Q: What surface does this antibody Fv cover on its target, a valyl-tRNA synthetase sequence from Ectothiorhodospiraceae?

Target: MKMSLDGADGTYRIQGYADGEIRINDVRYGQSLLVAPDTLITEWGPTSLEAVGRTDFKPVHELDPEVVLLGTGARQIFPSRELMLGMFESGIGLEVMDTASACRTYNVLMSEGRRVVAALIIDQGR

Starting Fv: VH: QVQLVQSGAEVKKPGASVKVSCKAFGYTFTDHLIHWVRQAPGQGLEWVGWIVPEIDSARYAQKFQGRVTMTRDTSISTAYMELSRLRSDDTAVYYCARNLNLEVLALDSWGQGTMVTVSS VL: DIQMTQSPSSVSASVGDRVTIACQASQYIISSLNWYQQRPGKAPQLLIYAASNLQSGVPSRFSGSGSGTDFTLTINSLQPEDFATYYCQQYWTLPLTFGGGTKLEIK

Predicted structure:
Amino acid sequence: MKMSLDGADGTYRIQGYADGEIRINDVRYGQSLLVAPDTLITEWGPTSLEAVGRTDFKPVHELDPEVVLLGTGARQIFPSRELMLGMFESGIGLEVMDTASACRTYNVLMSEGRRVVAALIIDQGR
Amino acid sequence: QVQLVQSGAEVKKPGASVKVSCKAFGYTFTDHLIHWVRQAPGQGLEWVGWIVPEIDSARYAQKFQGRVTMTRDTSISTAYMELSRLRSDDTAVYYCARNLNLEVLALDSWGQGTMVTVSS
Amino acid sequence: DIQMTQSPSSVSASVGDRVTIACQASQYIISSLNWYQQRPGKAPQLLIYAASNLQSGVPSRFSGSGSGTDFTLTINSLQPEDFATYYCQQYWTLPLTFGGGTKLEIK
Repeated sequence: MKMSLDGADGTYRIQGYADGEIRINDVRYGQSLLVAPDTLITEWGPTSLEAVGRTDFKPVHELDPEVVLLGTGARQIFPSRELMLGMFESGIGLEVMDTASACRTYNVLMSEGRRVVAALIIDQGR
Repeated sequence: QVQLVQSGAEVKKPGASVKVSCKAFGYTFTDHLIHWVRQAPGQGLEWVGWIVPEIDSARYAQKFQGRVTMTRDTSISTAYMELSRLRSDDTAVYYCARNLNLEVLALDSWGQGTMVTVSS
Repeated sequence: DIQMTQSPSSVSASVGDRVTIACQASQYIISSLNWYQQRPGKAPQLLIYAASNLQSGVPSRFSGSGSGTDFTLTINSLQPEDFATYYCQQYWTLPLTFGGGTKLEIK
């Protein structure tokens, strides 16, 4: 489900990440999501990096970001070669990191006014 | 031993095209991206673009879009860069370089360079 | 595009000295920063990748540090073969961009 939930200045901010939950604009989310400054998609689908396929990035491409941050859960885990080659083919920068790091990086880029999308995987029970 | 061997120096007139080859040795050619980087005399390094040999997909710096084409022939482990409508400010050494891995876009092995001189 | 600013543009030092070279990115790039050495008349060679990782075969007197926008290459105990130009390069976004270079001259 795509929700347009604005913060105090009309943007989505990540306020915290702990205990398998991401807090965005005072709401806690326990499942994988896509967040951009003006868009939040809470029914993104993948529950682990291994479950991410090319079609899961279709919503990401539709947001036309300068860069995509892929948060891979509790640890940085590099995605499949097929996924990476697809991102290289599209020319959109993909930066892979653990989800905590992706949350911090998203806020920095968002505060700089960058067109960033964070694709954040939350491993259930992690 | 990873090695990239490039074609020889070229002298061209403005308006012509040049095609530089880069033959790879010592690794599986389709496992790594190939970057092209140029260096004008006495100047720094400038990224031209890359090719992803596995899927025959290329990306170019906007400055070169419309004038550069990067291709490859996987049967002979060779990448090519063709630059058209040459100008005097295209005079440079052109390097091909192998990408380290998909996590890190670092140029871990470089060809010897190909001098392209554009003069009337 | 992300601009990479190196300082100093040149430095003169003696064998055995410790030299540091700075690189600043115009935008936040985390650690998406590489360092290259280019000896005169030669192709560049990778020294450090991802800000702090030493490339295989590179002497341990080379090290990299920094994150965000400010990065440093350090050469401990400078050797005669270290006379070269050093470039930083970001890979956070396309196009990939290089710093203007720092020429290290052995005194």

A: A largely helical one. Numbering sequentially along each chain, the heavy chain covers target Phe78 and the stretch from Arg81 to Gly91. The light chain meets target Val67, Glu95, Thr105, Val108, Leu109 and Arg114. All structures and outcomes here are predicted, not measured.

Q: Call the best design so far the template. Might heavy-chain D31W with I55K bind more poorly than it?

A: Yes, poorer binding is expected. In the template, the backbone of heavy-chain Asp31 hydrogen-bonds to target Arg81, and Ile55 rests against target Leu85 and Glu89. This design cannot be placed reliably, so neither substitution can be singled out.

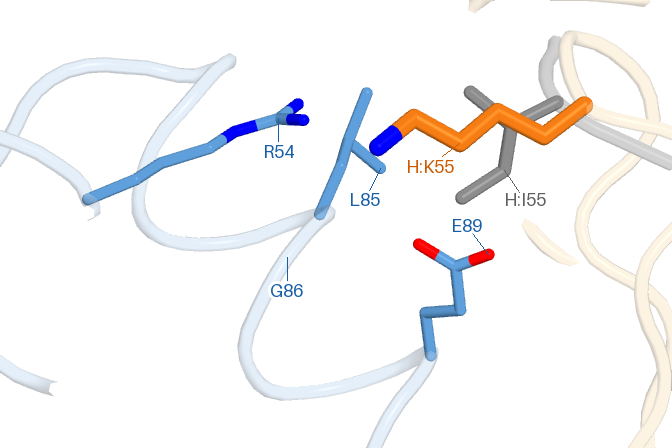
Heavy-chain I55K overlaid on the template's pose, old side chain gray and new orange, with target Arg54, Leu85, Gly86 and Glu89 in blue. Each close-up shows one of several predicted models, with close polar atoms joined by dashes; the text goes by what most predictions agree on, which may be fewer bonds.

Q: In deciding what to keep, should we expect heavy-chain S57R with L102F to bind worse?

A: Yes, far worse, by prediction. Heavy-chain Ser57 originally meets target Glu89, while Leu102 nestles among target Phe78, Arg81, Met84, Leu85 and Phe88. A rigid ring may fit that site badly, but with two substitutions and no dependable pose, the cause is uncertain.

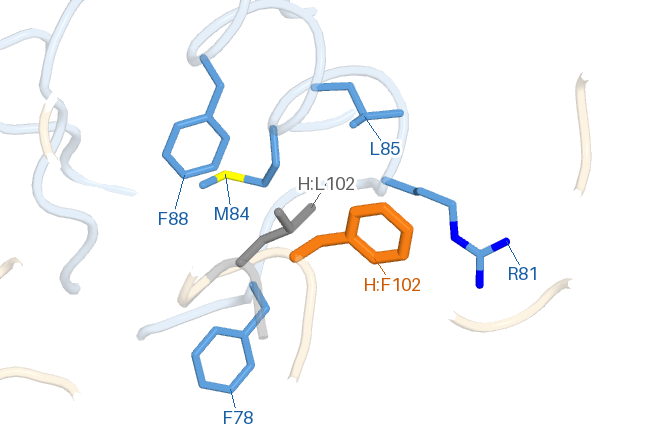
Heavy-chain L102F with target Phe78, Arg81, Met84, Leu85 and Phe88.

Q: What's the binding verdict on heavy-chain E103D?

A: Unfavorable: weaker predicted binding. Glu103, in CDR-H3, lies against target Phe78. Aspartate keeps the charge but is one carbon shorter, so it may reach the ring less well, though its placement is unclear.

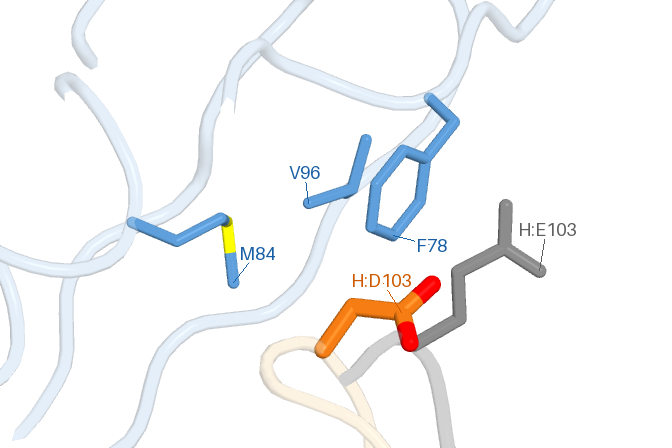
Heavy-chain E103D with target Phe78, Met84 and Val96.

Q: What is the expected affinity change for heavy-chain E103Y?

A: A large increase, and this design becomes the template. Tyrosine keeps the contact with target Phe78, adds Pro79 and Met84, and hydrogen-bonds to the Pro79 backbone. A ring with a polar tip probably suits this greasy patch better than a carboxylate does.

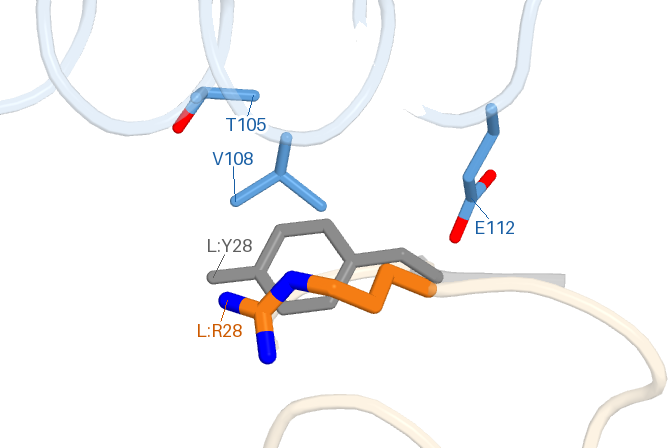
Light-chain Y28R overlaid on the template's pose, with target Thr105, Val108 and Glu112.

Q: That takes E103Y out of turn: two other designs precede it, both built on the starting Fv. Which better describes the first, heavy-chain D31T with light-chain Y28R: stronger than that Fv, or weaker?

A: Much weaker, as modelled. Heavy-chain Asp31 originally bonds to target Arg81 through its backbone, and light-chain Tyr28 leans on target Val108. A charge beside valine could be costly, but no trustworthy pose emerges and the two effects cannot be separated.

Q: And if light-chain Y28N alone were made in the starting Fv, would you call the result stronger or weaker?

A: Far weaker, the prediction says, so this design is also dropped. Its pose is unresolved, but small, polar asparagine plausibly lacks the nonpolar surface that this CDR-L1 position offers target Val108.

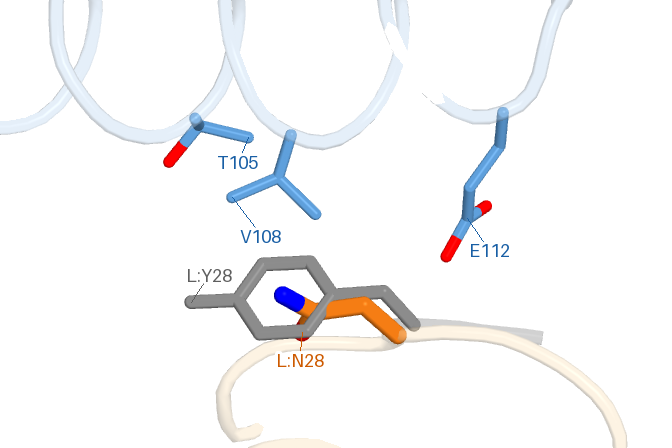
Light-chain Y28N overlaid on the template's pose, with target Thr105, Val108 and Glu112.

Q: Where does that leave heavy-chain E103Y?

A: It comes next, with its large predicted gain over the start, and carries its tyrosine forward.

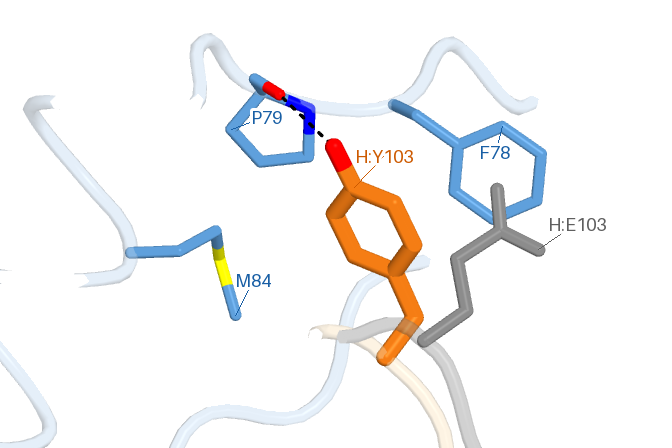
Heavy-chain E103Y with target Phe78, Pro79 and Met84.

Q: Might adding heavy-chain S57E be expected to weaken binding?

A: Yes, poorer binding is expected. Ser57, in CDR-H2, only grazes target Glu89 in this template. Glutamate presses against it, bringing two negative charges together, and repulsion is the likely cost. Heavy-chain Arg59 also loses its packing against target Gly91.

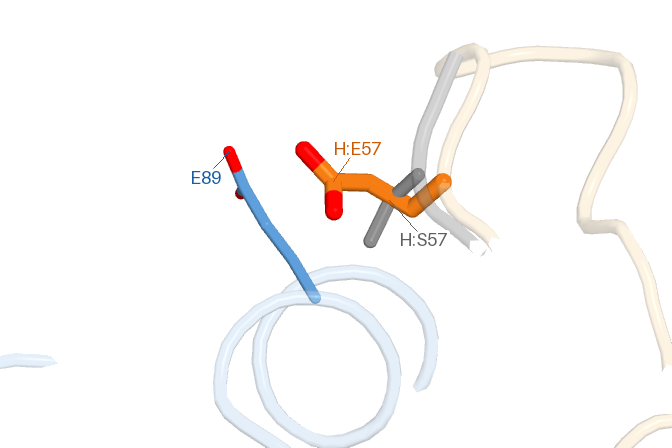
Heavy-chain S57E with target Glu89.

Q: Should light-chain S32N with T93V bind worse than the template?

A: No, it is predicted to bind better, and both substitutions are kept. Light-chain Asn32 hydrogen-bonds to target Glu95 as serine does, and Val93 takes over threonine's contact with target Glu66. These unchanged partners explain neither the gain nor which substitution supplies it.

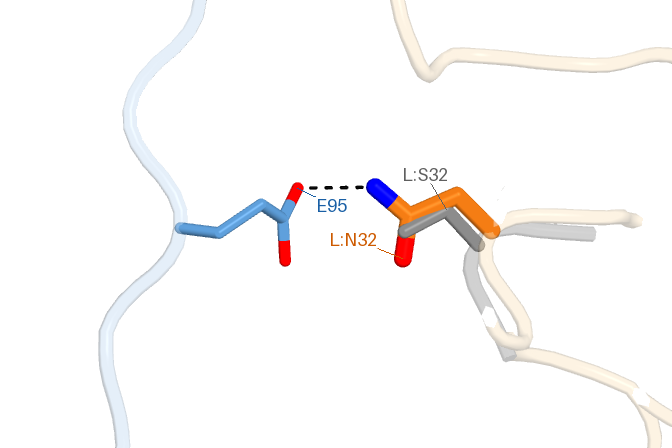
Light-chain S32N with target Glu95.

Q: What's the verdict on heavy-chain E54I with light-chain N32R?

A: Unfavorable: much weaker computed binding. Heavy-chain Ile54 still touches target Leu85 but gives up glutamate's salt bridge to target Arg81. Light-chain Arg32 trades a hydrogen bond for a salt bridge with target Glu95, and heavy-chain Asp31 picks up one with Arg81. The new pairs may not replace the lost one, or arginine may be too bulky here.

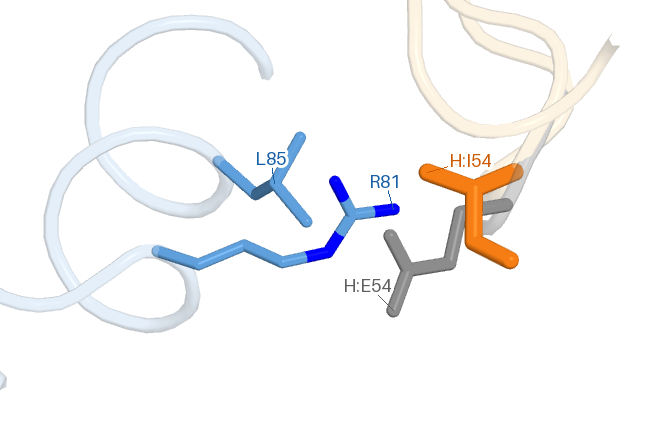
Heavy-chain E54I with target Arg81 and Leu85.

Q: What affinity change is expected for heavy-chain L105F?

A: A large decrease. Either side chain contacts target Phe88, but with phenylalanine, heavy-chain Ile55 loses target Leu85, and heavy-chain Arg59 loses its hydrogen bonds to the target backbone at Glu89 and Ser90. The larger ring seems to disturb the surrounding fit.

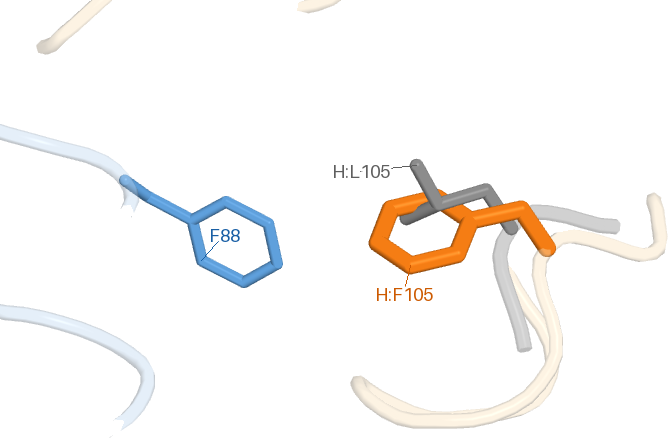
Heavy-chain L105F with target Phe88.

Q: Which better describes heavy-chain R59Q: a stronger binder or a weaker one?

A: Neither; predicted binding is equivalent, and the template stands. Arginine hydrogen-bonds to the backbone of target Glu89 and Ser90. Glutamine keeps the Glu89 bond and the contact with target Gly91, suggesting that a positive charge is dispensable here.

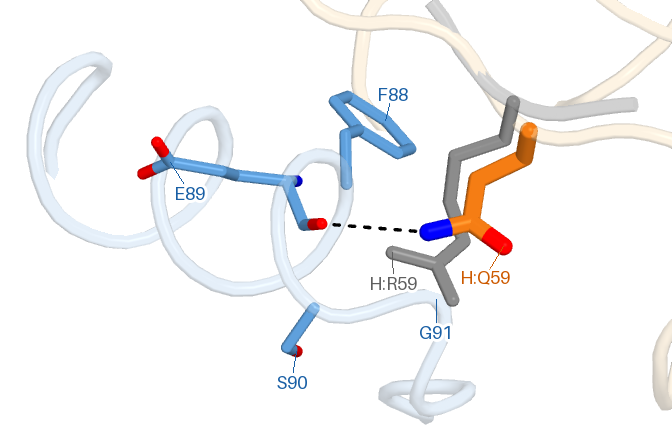
Heavy-chain R59Q with target Phe88, Glu89, Ser90 and Gly91.

Q: If light-chain Q27Y were made, would you call the result stronger or weaker?

A: Neither; it is modelled as comparable and is not adopted. Tyrosine loses glutamine's hydrogen bond to target Arg114 but still lies against that residue. The bond may be worth little, or the ring may compensate.

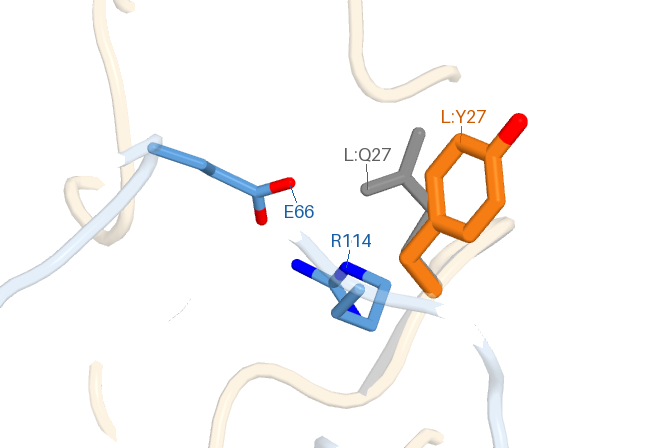
Light-chain Q27Y with target Glu66 and Arg114.

Q: Might heavy-chain S57N with R59Y bind more poorly?

A: Yes, far poorer binding is expected. Heavy-chain Asn57 meets target Glu89 more fully than serine does, while Tyr59 bonds to the target backbone at Ser90 and Gly91 instead of Glu89 and Ser90. Heavy-chain Glu54 and Ile55 both lose target Leu85, so the pair may unsettle CDR-H2.

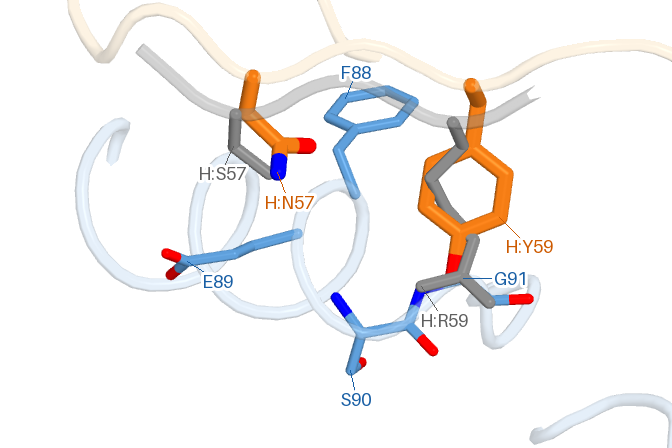
Heavy-chain R59Y and S57N with target Phe88, Glu89, Ser90 and Gly91.

Q: For choosing what to keep, should light-chain Y28L bind worse than the template?

A: No, about the same is predicted, and tyrosine stays. Tyrosine contacts target Val108 and bonds through its backbone to target Arg114, whereas leucine just brushes these two, Leu109 and Glu112. Given the asparagine result, nonpolar bulk seems to matter more than the ring itself.

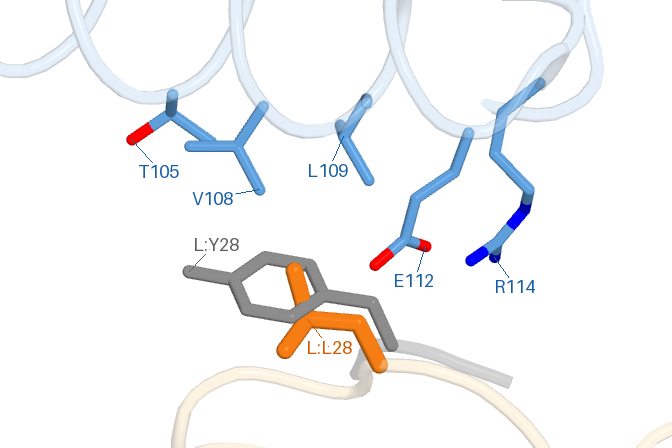
Light-chain Y28L with target Thr105, Val108, Leu109, Glu112 and Arg114.

Q: What's the binding verdict on heavy-chain W50E with S57N?

A: Unfavorable: far weaker predicted binding. Heavy-chain Trp50 sits against target Phe88, but glutamate finds no lasting partner, and heavy-chain Asn57 only skims target Phe88 and Glu89. Lost aromatic packing is a plausible cause, although S57N appears in another poor design and may contribute.

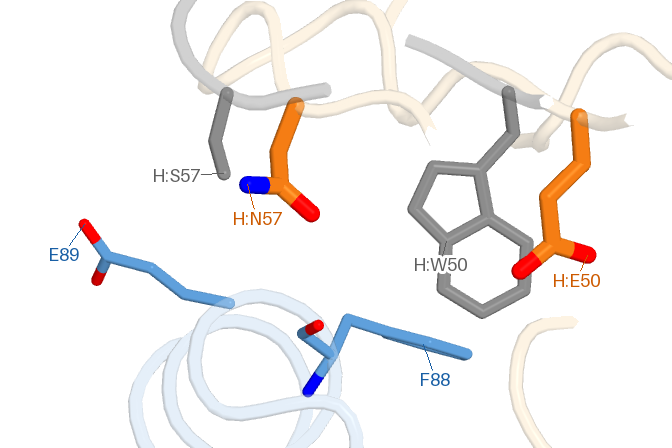
Heavy-chain S57N and W50E with target Phe88 and Glu89.

Q: What is the expected affinity change for light-chain W92F?

A: An increase, making this the template. Phenylalanine, in CDR-L3, keeps tryptophan's contacts with target Val67, Glu95 and Leu109 and adds Arg114. The backbone of light-chain Tyr28 gains a hydrogen bond to target Glu112, and light-chain Ile30 reaches target Glu95. The smaller ring may let the light chain settle closer.

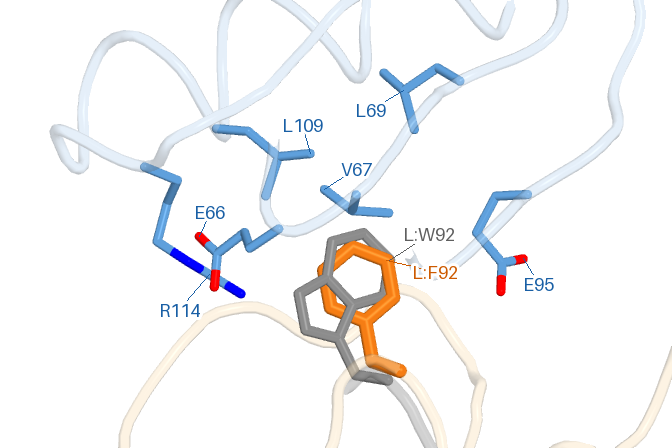
Light-chain W92F with target Glu66, Val67, Leu69, Glu95, Leu109 and Arg114.

Q: Is heavy-chain L33D better described as a stronger binder or a weaker one?

A: A much weaker one, by prediction. Leu33, in CDR-H1, helps cover target Phe88. Aspartate instead forms a salt bridge with target Arg81, the pose shifts, and heavy-chain Glu54 and Ile55 lose target Leu85. The bridge apparently cannot repay the lost packing.

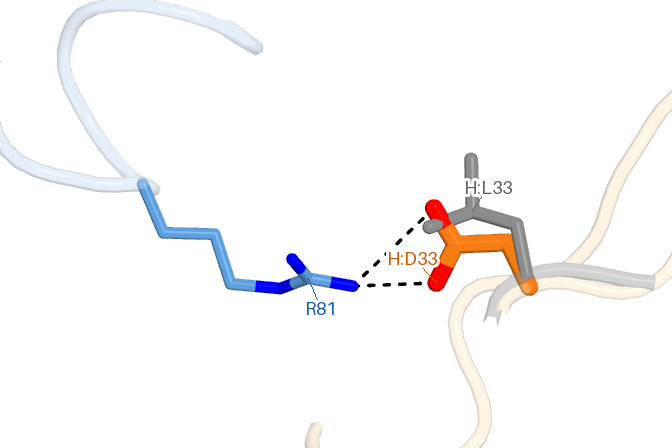
Heavy-chain L33D with target Arg81, the template overlaid on the new pose.

Q: Which design is best overall?

A: The one with heavy-chain E103Y and light-chain S32N, W92F and T93V. It is predicted to bind far better than the start, with a confidently modelled interface.

Its sequence: VH: QVQLVQSGAEVKKPGASVKVSCKAFGYTFTDHLIHWVRQAPGQGLEWVGWIVPEIDSARYAQKFQGRVTMTRDTSISTAYMELSRLRSDDTAVYYCARNLNLYVLALDSWGQGTMVTVSS VL: DIQMTQSPSSVSASVGDRVTIACQASQYIISNLNWYQQRPGKAPQLLIYAASNLQSGVPSRFSGSGSGTDFTLTINSLQPEDFATYYCQQYFVLPLTFGGGTKLEIK

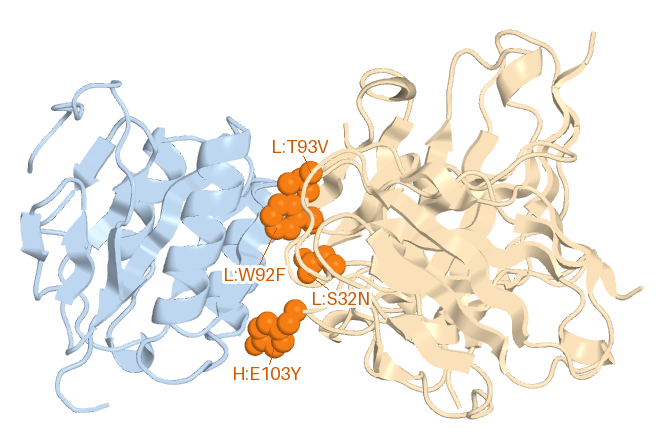
The whole complex, target pale blue and binder pale orange, with side chains that differ from the start as orange spheres.

Q: So what does this target want from a binder?

A: The predictions favor nonpolar cover for target Phe88 from heavy-chain Leu33, Trp50, Leu102 and Leu105. They also favor heavy-chain Tyr103 against target Phe78, Pro79 and Met84, and probably heavy-chain Glu54 paired with target Arg81. On the light chain, they prefer phenylalanine to tryptophan at 92, nonpolar bulk at 28, and Asn32 together with Val93. Glutamine at heavy-chain 59 and tyrosine at light-chain 27 are tolerated. They argue against acidic side chains at heavy-chain 33, 57 and 103, and against swapping the leucines around target Phe88 for larger rings.